# Recognition of a loop and helix on NAD(P)H-flavin reductase

A phenylalanine sits on a loop of bacterial NAD(P)H-flavin reductase, offering its flat ring to a partner. Beside it runs a helix lined with proline, valine and alanines, with a lysine farther along. This is the target site for a helical minibinder of 73 residues. All structures and binding changes described here are computational predictions, not experimental observations.

Target sequence: MTISGPFGEFFAKETDAEMVFIGGGAGMAPMRSHIFDQLKRLHSTRKISFWYGARSLREMFYDEEFEQLARDNPNFTFHVALSDPLPEDNWTGHTGFIHNVLYENYLRDHPAPEDCEFYMCGPPVMNAAVIKMLKDLGVEDENILLDDFGG

Starting binder: RLSERFLALADALIEILEARSDDPDARDALEIAEFFLEEFDPNDENIKDMIDYFGQNLPDSEELRKLREAAHQ

Backbone model:
Amino acid sequence: MTISGPFGEFFAKETDAEMVFIGGGAGMAPMRSHIFDQLKRLHSTRKISFWYGARSLREMFYDEEFEQLARDNPNFTFHVALSDPLPEDNWTGHTGFIHNVLYENYLRDHPAPEDCEFYMCGPPVMNAAVIKMLKDLGVEDENILLDDFGG
Amino acid sequence: RLSERFLALADALIEILEARSDDPDARDALEIAEFFLEEFDPNDENIKDMIDYFGQNLPDSEELRKLREAAHQ
């Protein structure tokens, strides 16, 4: 595992670097805690995005809270990808696994992904998928922060 | 820890994914599975979760059904 050392509970560096949060499954709650801390407690003005992967809308929690957060904070955006949307979802948003959605819709054309900080929490295989994509883009290990579920 | 049983299940998943290499989702899953197995040192529970994770997006088949059943014994 390349993620090492204790990171502060906020994962904030004393920089203006863009923050990209990636979540899946039970990782929604830790990501919510970190993102709300940045925007509501610290009033961060850094560019922040949250990319969340779920199978279908049945698995979503807190989505209205993040939508409101994005309306209230111009520096924050919230993006959902459904890998197996149900017919009743009537889903017209992103489909597929979150690592592909993030790459195809944001990072592929990003001017400097290697300068971003990436914070992730989700199932180990999702974390592996995201990390593989980030390393292929040239993101260094010190900018890839995995919340607490190593191994 | 990773048992011989779950190592064999992971190998079986790889074979299923390789057999479907003309499907972009299967190719992507294969690359991720190989990276995961090589770099993350997974335990039995992680292998079971990987099989479940990719199983939702693979076309149903006798091999996949048996693999998922075996992972849950």

At the outset, the binder's second helix and the following loop lie along the target helix from Pro124 to Lys132, while its third helix covers target Val125 and the loop phenylalanine, Phe97. Each mutant is made from the best design so far and compared with it.

## Along the target helix

Consider F35I+N46D+D49E, which is predicted to improve binding. Binder Ile35 meets target Ala128, Ile131 and Lys132, as the larger phenylalanine did. On the third helix, Asp46 settles against target Pro124, which asparagine only grazed, and Glu49 just reaches target Pro123 and Val125. Binder Asp28 takes over from Glu31 in a salt bridge to target Lys132, though it also nears the like-charged target Asp136, and binder Asp28 and Ile32 let go of target His99. No single swap can be credited, and all three are carried forward.

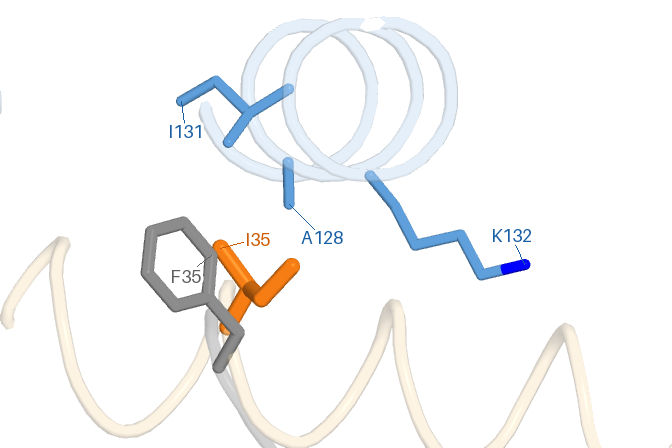
F35I beside target Ala128, Ile131 and Lys132, with the old binder laid onto the new pose, the old side chain gray, the new one orange and target residues blue. Here and below, any dashes link polar atoms that lie close in one sampled model; the description keeps to bonds found in a majority of the models.

## Around the loop phenylalanine

For the modelled complex, Y53W+Q56L+N57F is an affinity-reducing change. All three positions lie on the binder's third helix and touch target Phe97 before and after. Trp53 extends to target Ala129 but gives up the tyrosine's hydrogen bond to target His99. Elsewhere, packing against target Lys132 and Pro124 thins. The mutant is set aside.

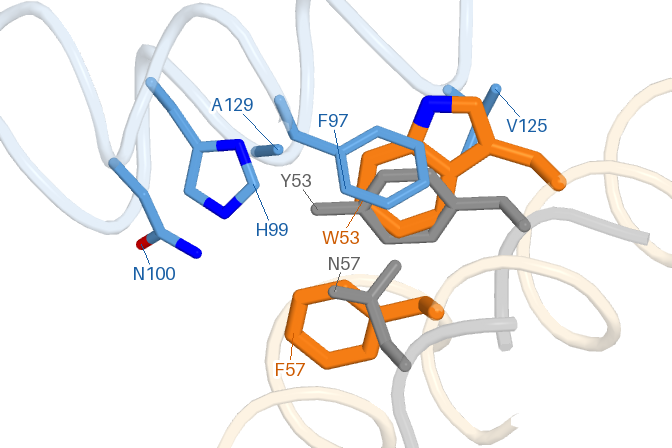
Y53W+N57F among target Phe97, His99, Asn100, Val125 and Ala129.

Taken alone, Q56L seems in the model to hurt binding severely. Leucine rests on target Phe97 as glutamine did, while binder Asp28 stops packing against target Lys132 and binder Glu31 regains its salt bridge there. These small shifts hardly explain so large a loss, although the position may prefer a polar group. Gln56 stays.

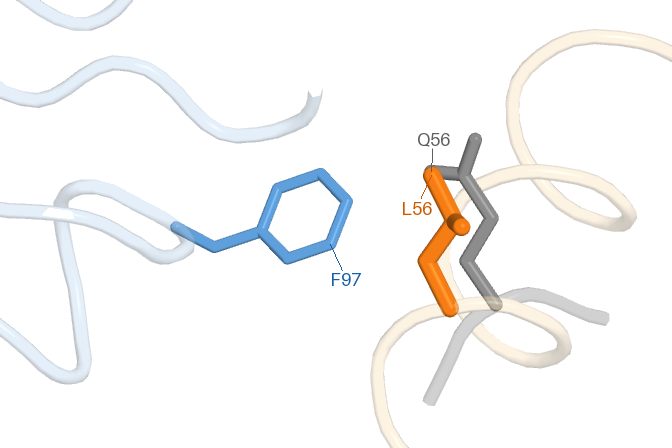
Q56L next to target Phe97.

The computed result for E34R+Y53W+N57F is weaker binding. Position 34, on the binder's second helix, makes no lasting target contact with either charge. Trp53 again trades the hydrogen bond to target His99 for contact with target Ala129, and Phe57 lies on target Phe97. The cost cannot be assigned to one swap, and the mutant is dropped.

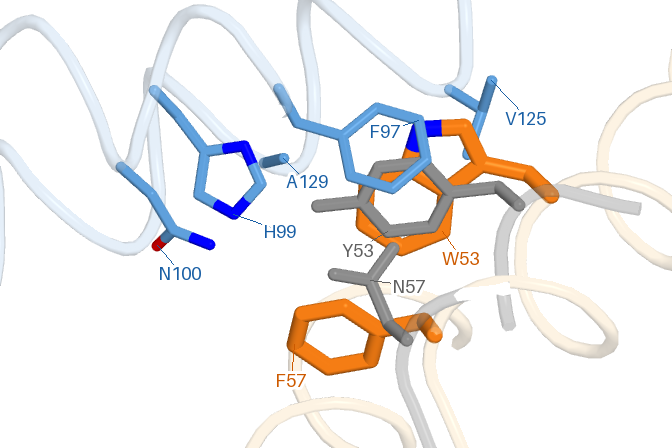
Y53W+N57F in the E34R mutant, with target Phe97, His99, Val125 and Ala129.

Put simply, F36V+Y53W+N57F is expected to make the binder stick more tightly. Val36, on the second helix, keeps the phenylalanine's contacts with target Pro124 and Val125. Trp53 and Phe57 touch the same residues as in the preceding mutant, binder Phe54 now meets target Val125, and binder Asp28 is clear of target Asp136.

Because the same aromatic pair fared worse in other company, a smaller residue at 36 may help it settle, though F36V is never tested alone. This becomes the best design so far.

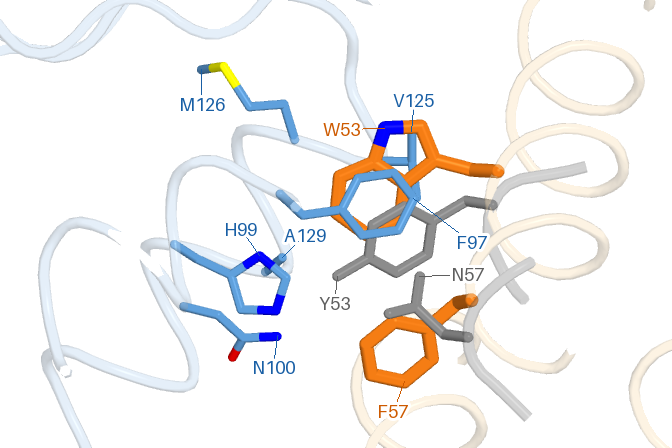
Y53W+N57F in the F36V mutant, with target Phe97, His99, Val125, Met126 and Ala129.

## Across the nonpolar face

Consider E31D+F40W+E49D, which is predicted to worsen binding greatly. Binder Phe40, in the loop after the second helix, nestles among target Pro124, Asn127, Ala128, Ile131 and Leu146. Tryptophan loses Ala128, perhaps because it is too broad to sit the same way. Binder Asp31 still meets target Lys132, but Asp49 only skims target Pro123 and Arg55, and binder Asp28 no longer packs against Lys132. None of the swaps is kept.

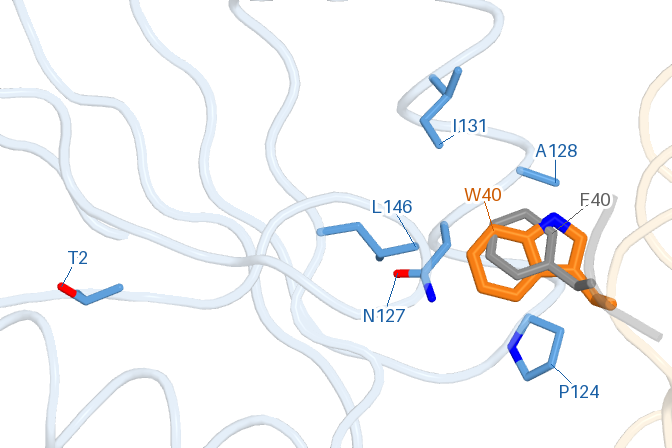
F40W among target Pro124, Asn127, Ala128, Ile131 and Leu146.

In the model, I35D+W53L+Q56T appears to hurt binding badly. The mutant cannot be placed reliably on the target, so only the old contacts offer guidance. Aspartate brings a charge to where binder Ile35 lay against target Ala128 and Lys132, and leucine probably cannot span target Phe97, His99, Val125 and Ala129 as Trp53 did. Threonine replaces a glutamine that touched the target only lightly. The best design so far stands.

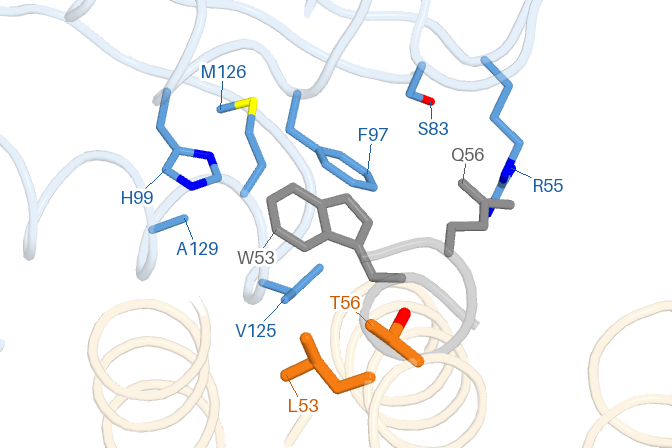
W53L+Q56T laid onto the earlier design's pose, near target Arg55, Ser83, Phe97, His99 and Val125.

Computation gives E31W+F40Y+M50I much weaker binding, again without a trustworthy arrangement of the complex. The swaps remove an acid next to target Lys132, add a hydroxyl to the ring facing target Ile131 and Leu146, and replace the flexible methionine on target Val125 with a branched side chain. Any of these could be responsible, and all are discarded.

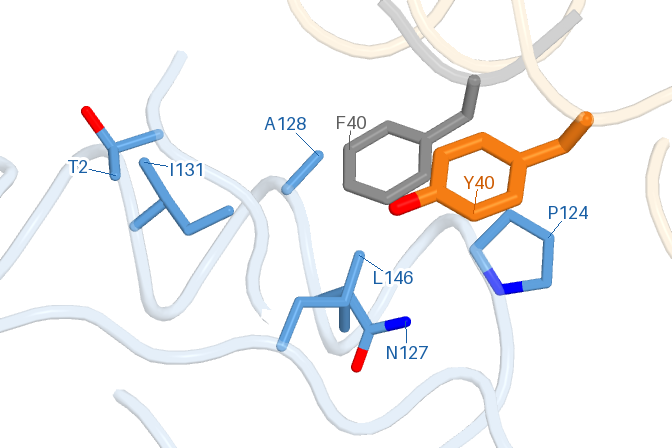
F40Y with target Pro124, Asn127, Ala128, Ile131 and Leu146.

## Facing target Phe97 and Pro124

In short, F57W is predicted to make the binder hold the target more tightly. Both rings lie against target Phe97, and no new partner appears; binder Ile35 even loses touch with target Lys132. The broader indole plausibly covers the target's ring more fully. Trp57 is carried forward.

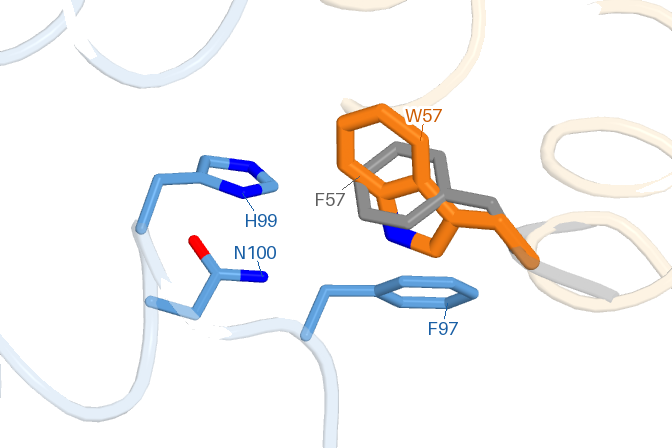
F57W beside target Phe97, His99 and Asn100.

Consider W57L, which sharply worsens computed binding. Leucine still reaches target Phe97, but the binder shifts, parting its Gln56 from that ring and its Ile32 from target Lys132. Nonpolar character alone seems insufficient here, and a large flat surface may help fix the binder's orientation. Trp57 stays.

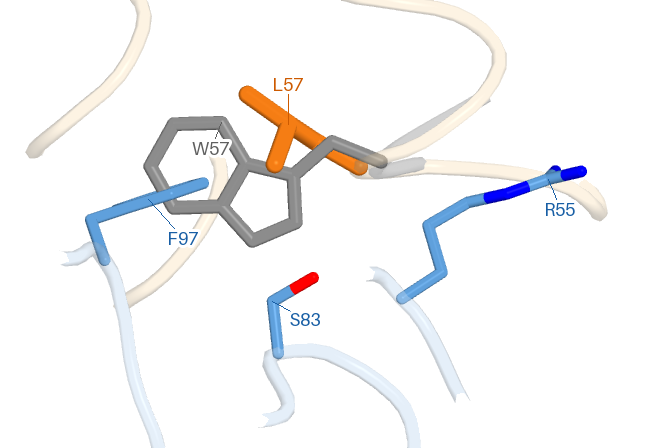
W57L near target Arg55, Ser83 and Phe97, with the old binder laid onto the new pose.

For the binder in complex, V36R+D46V+W57L is predicted to be strongly affinity-reducing. No dependable bound structure emerges. Arginine puts a long, charged chain where binder Val36 met the nonpolar target Pro124 and Val125, and valine replaces the aspartate against Pro124. Since W57L is very costly by itself, the other swaps cannot be judged separately. The mutant is rejected.

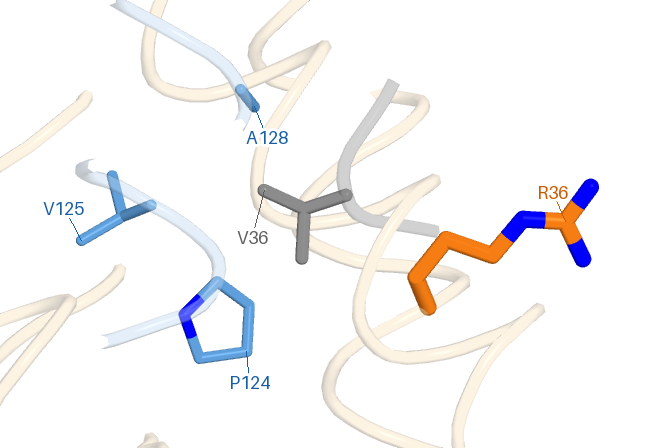
V36R laid onto the earlier design's pose, facing target Pro124, Val125 and Ala128.

## Outside the contact surface

R68A seems binding-neutral in the model. Neither arginine nor alanine at this position on the binder's fourth helix keeps contact with the target, which probably explains the indifference. Arg68 is retained.

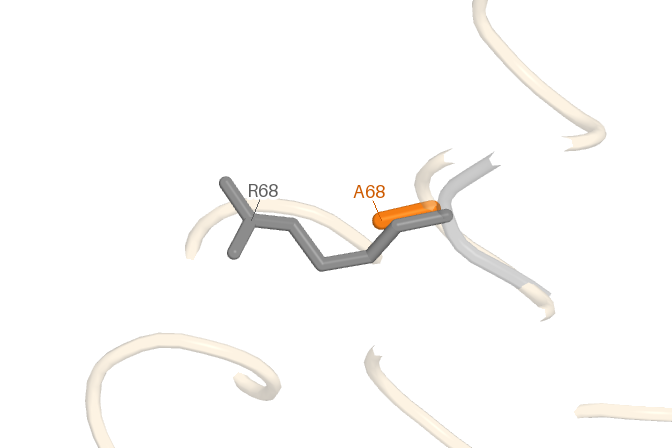
R68A on the binder, with no target residue near enough to draw.

The computed result for D22G is essentially unaltered binding. This binder loop position has no settled partner on the target before or after. A salt bridge appears between binder Glu31 and target Lys132 without evident benefit, and Asp22 remains.

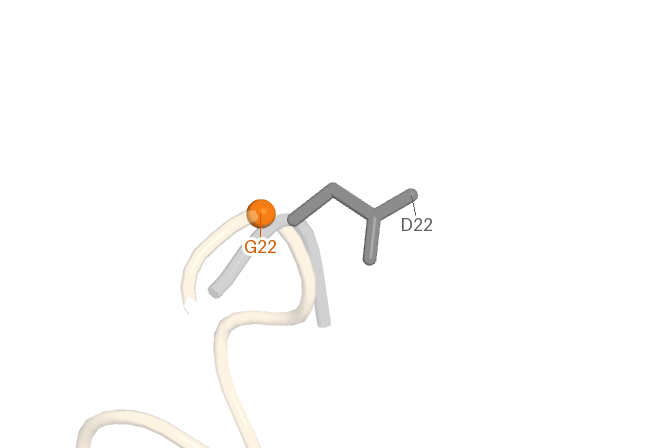
D22G on the binder, with no target residue close enough to appear.

## The binder's aromatic contacts

Put simply, L9K+F40D+W57Q is expected to make the binder stick far less tightly. Of the patch that Phe40 covered, Asp40 keeps only target Pro124, while Gln57 merely brushes target Phe97 and Asn100. Position 9, on the first helix, stays off the target, though lysine there might disturb the binder's fold. Lost aromatic packing is a likely cause, and no swap is adopted.

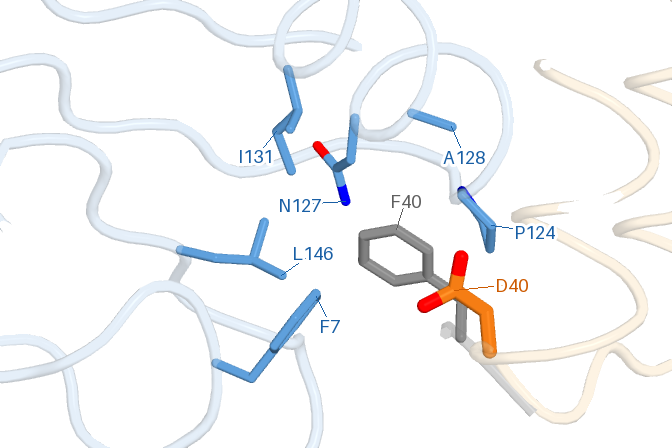
F40D among target Phe7, Pro124, Asn127, Ala128, Ile131 and Leu146.

Consider the reversion W53Y, which is predicted to worsen binding greatly. Tyrosine keeps target Phe97, His99 and Val125 but misses Met126 and Ala129, and its earlier hydrogen bond does not return. The binder shifts toward target Arg55, and its Ile32, Ile35 and Phe40 lose target Lys132, Ala128 and Asn127, respectively. In this setting the indole appears to seat the wider interface, so Trp53 stays.

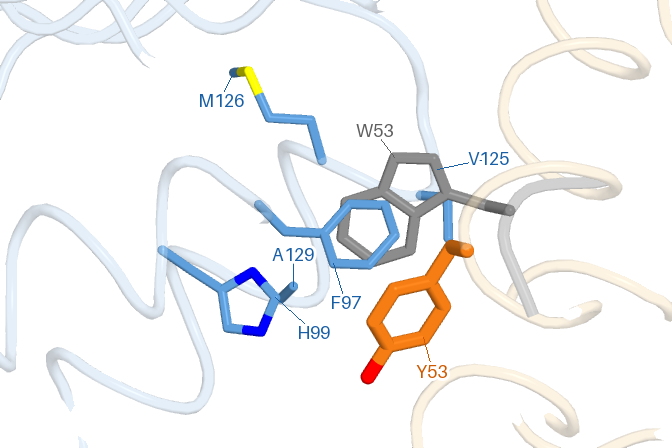
W53Y against target Phe97, His99, Val125, Met126 and Ala129.

## The polar rim

For the modelled complex, E49D is a roughly affinity-neutral change. Binder Glu49 leans on target Pro123, whereas the shorter aspartate only grazes Pro123 and Val125, and binder Glu31 gains a salt bridge to target Lys132. Close packing at 49 seems dispensable. The design keeps Glu49.

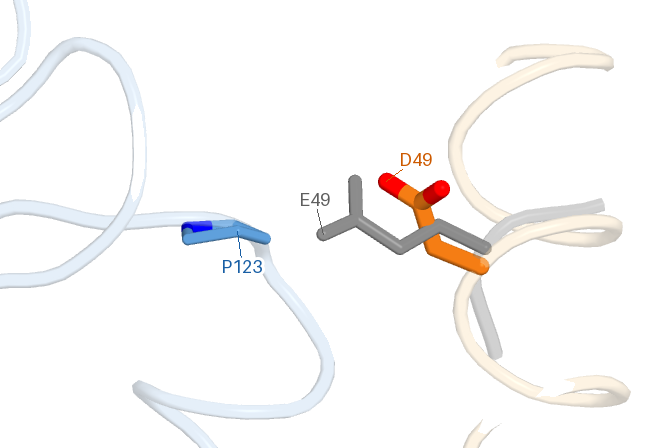
E49D beside target Pro123.

Q56H appears to leave predicted binding about where it was. Binder Gln56 touches target Phe97 and forms a hydrogen bond to the backbone of target Ser83. Histidine loses that bond, keeps Phe97 and meets target Asp84, suggesting that another polar side chain can serve. Gln56 is retained.

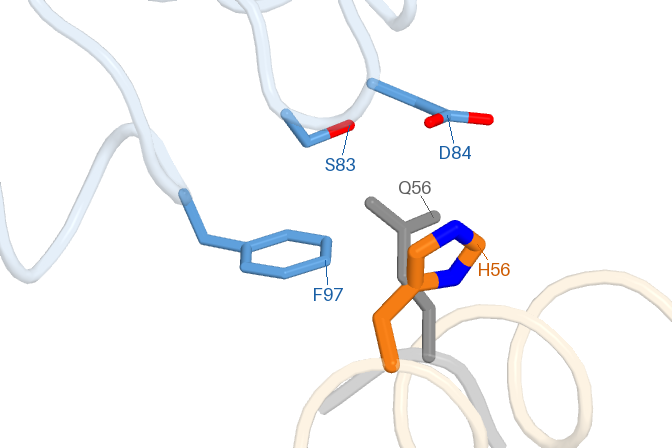
Q56H with target Ser83, Asp84 and Phe97.

## The interface as a whole

The best design overall carries F35I+F36V+N46D+D49E+Y53W+N57W. It is predicted to bind far better than the starting binder, and its interface is modelled with confidence.

Final sequence: RLSERFLALADALIEILEARSDDPDARDALEIAEIVLEEFDPNDEDIKEMIDWFGQWLPDSEELRKLREAAHQ

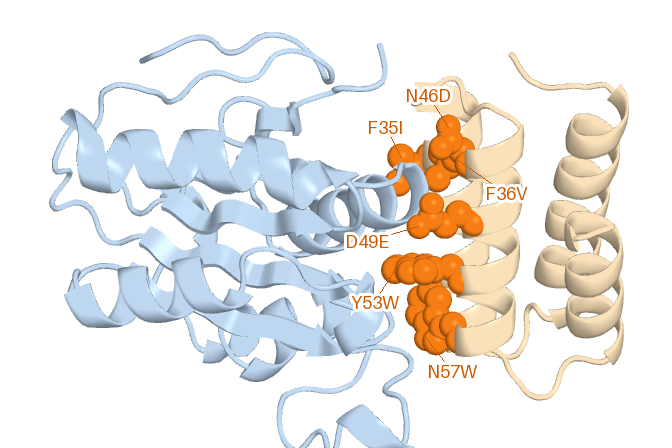
The whole final complex, with the target pale blue, the binder pale orange and side chains that differ from the start as orange spheres.

The predictions favor tryptophans at binder positions 53 and 57, the first bridging target Phe97 and the helix bearing Val125, the second lying on Phe97. Single swaps support both: tyrosine at 53, and phenylalanine or leucine at 57, do worse. Binder Phe40 appears to suit the patch around target Ile131 and Leu146, although its replacements all come with other swaps.

Along the target helix, the favored design presents aliphatic side chains at binder positions 32, 35 and 36, with Met50 and Phe54 on target Val125. Its acids lie around the edge, Asp28 and Glu31 by target Lys132, and Asp46 and Glu49 by target Pro124 and Pro123. Binder position 56 accepts glutamine or histidine. The predictions argue against leucine there, against shrinking either tryptophan and, less certainly, against placing a charge at 35, 36 or 40.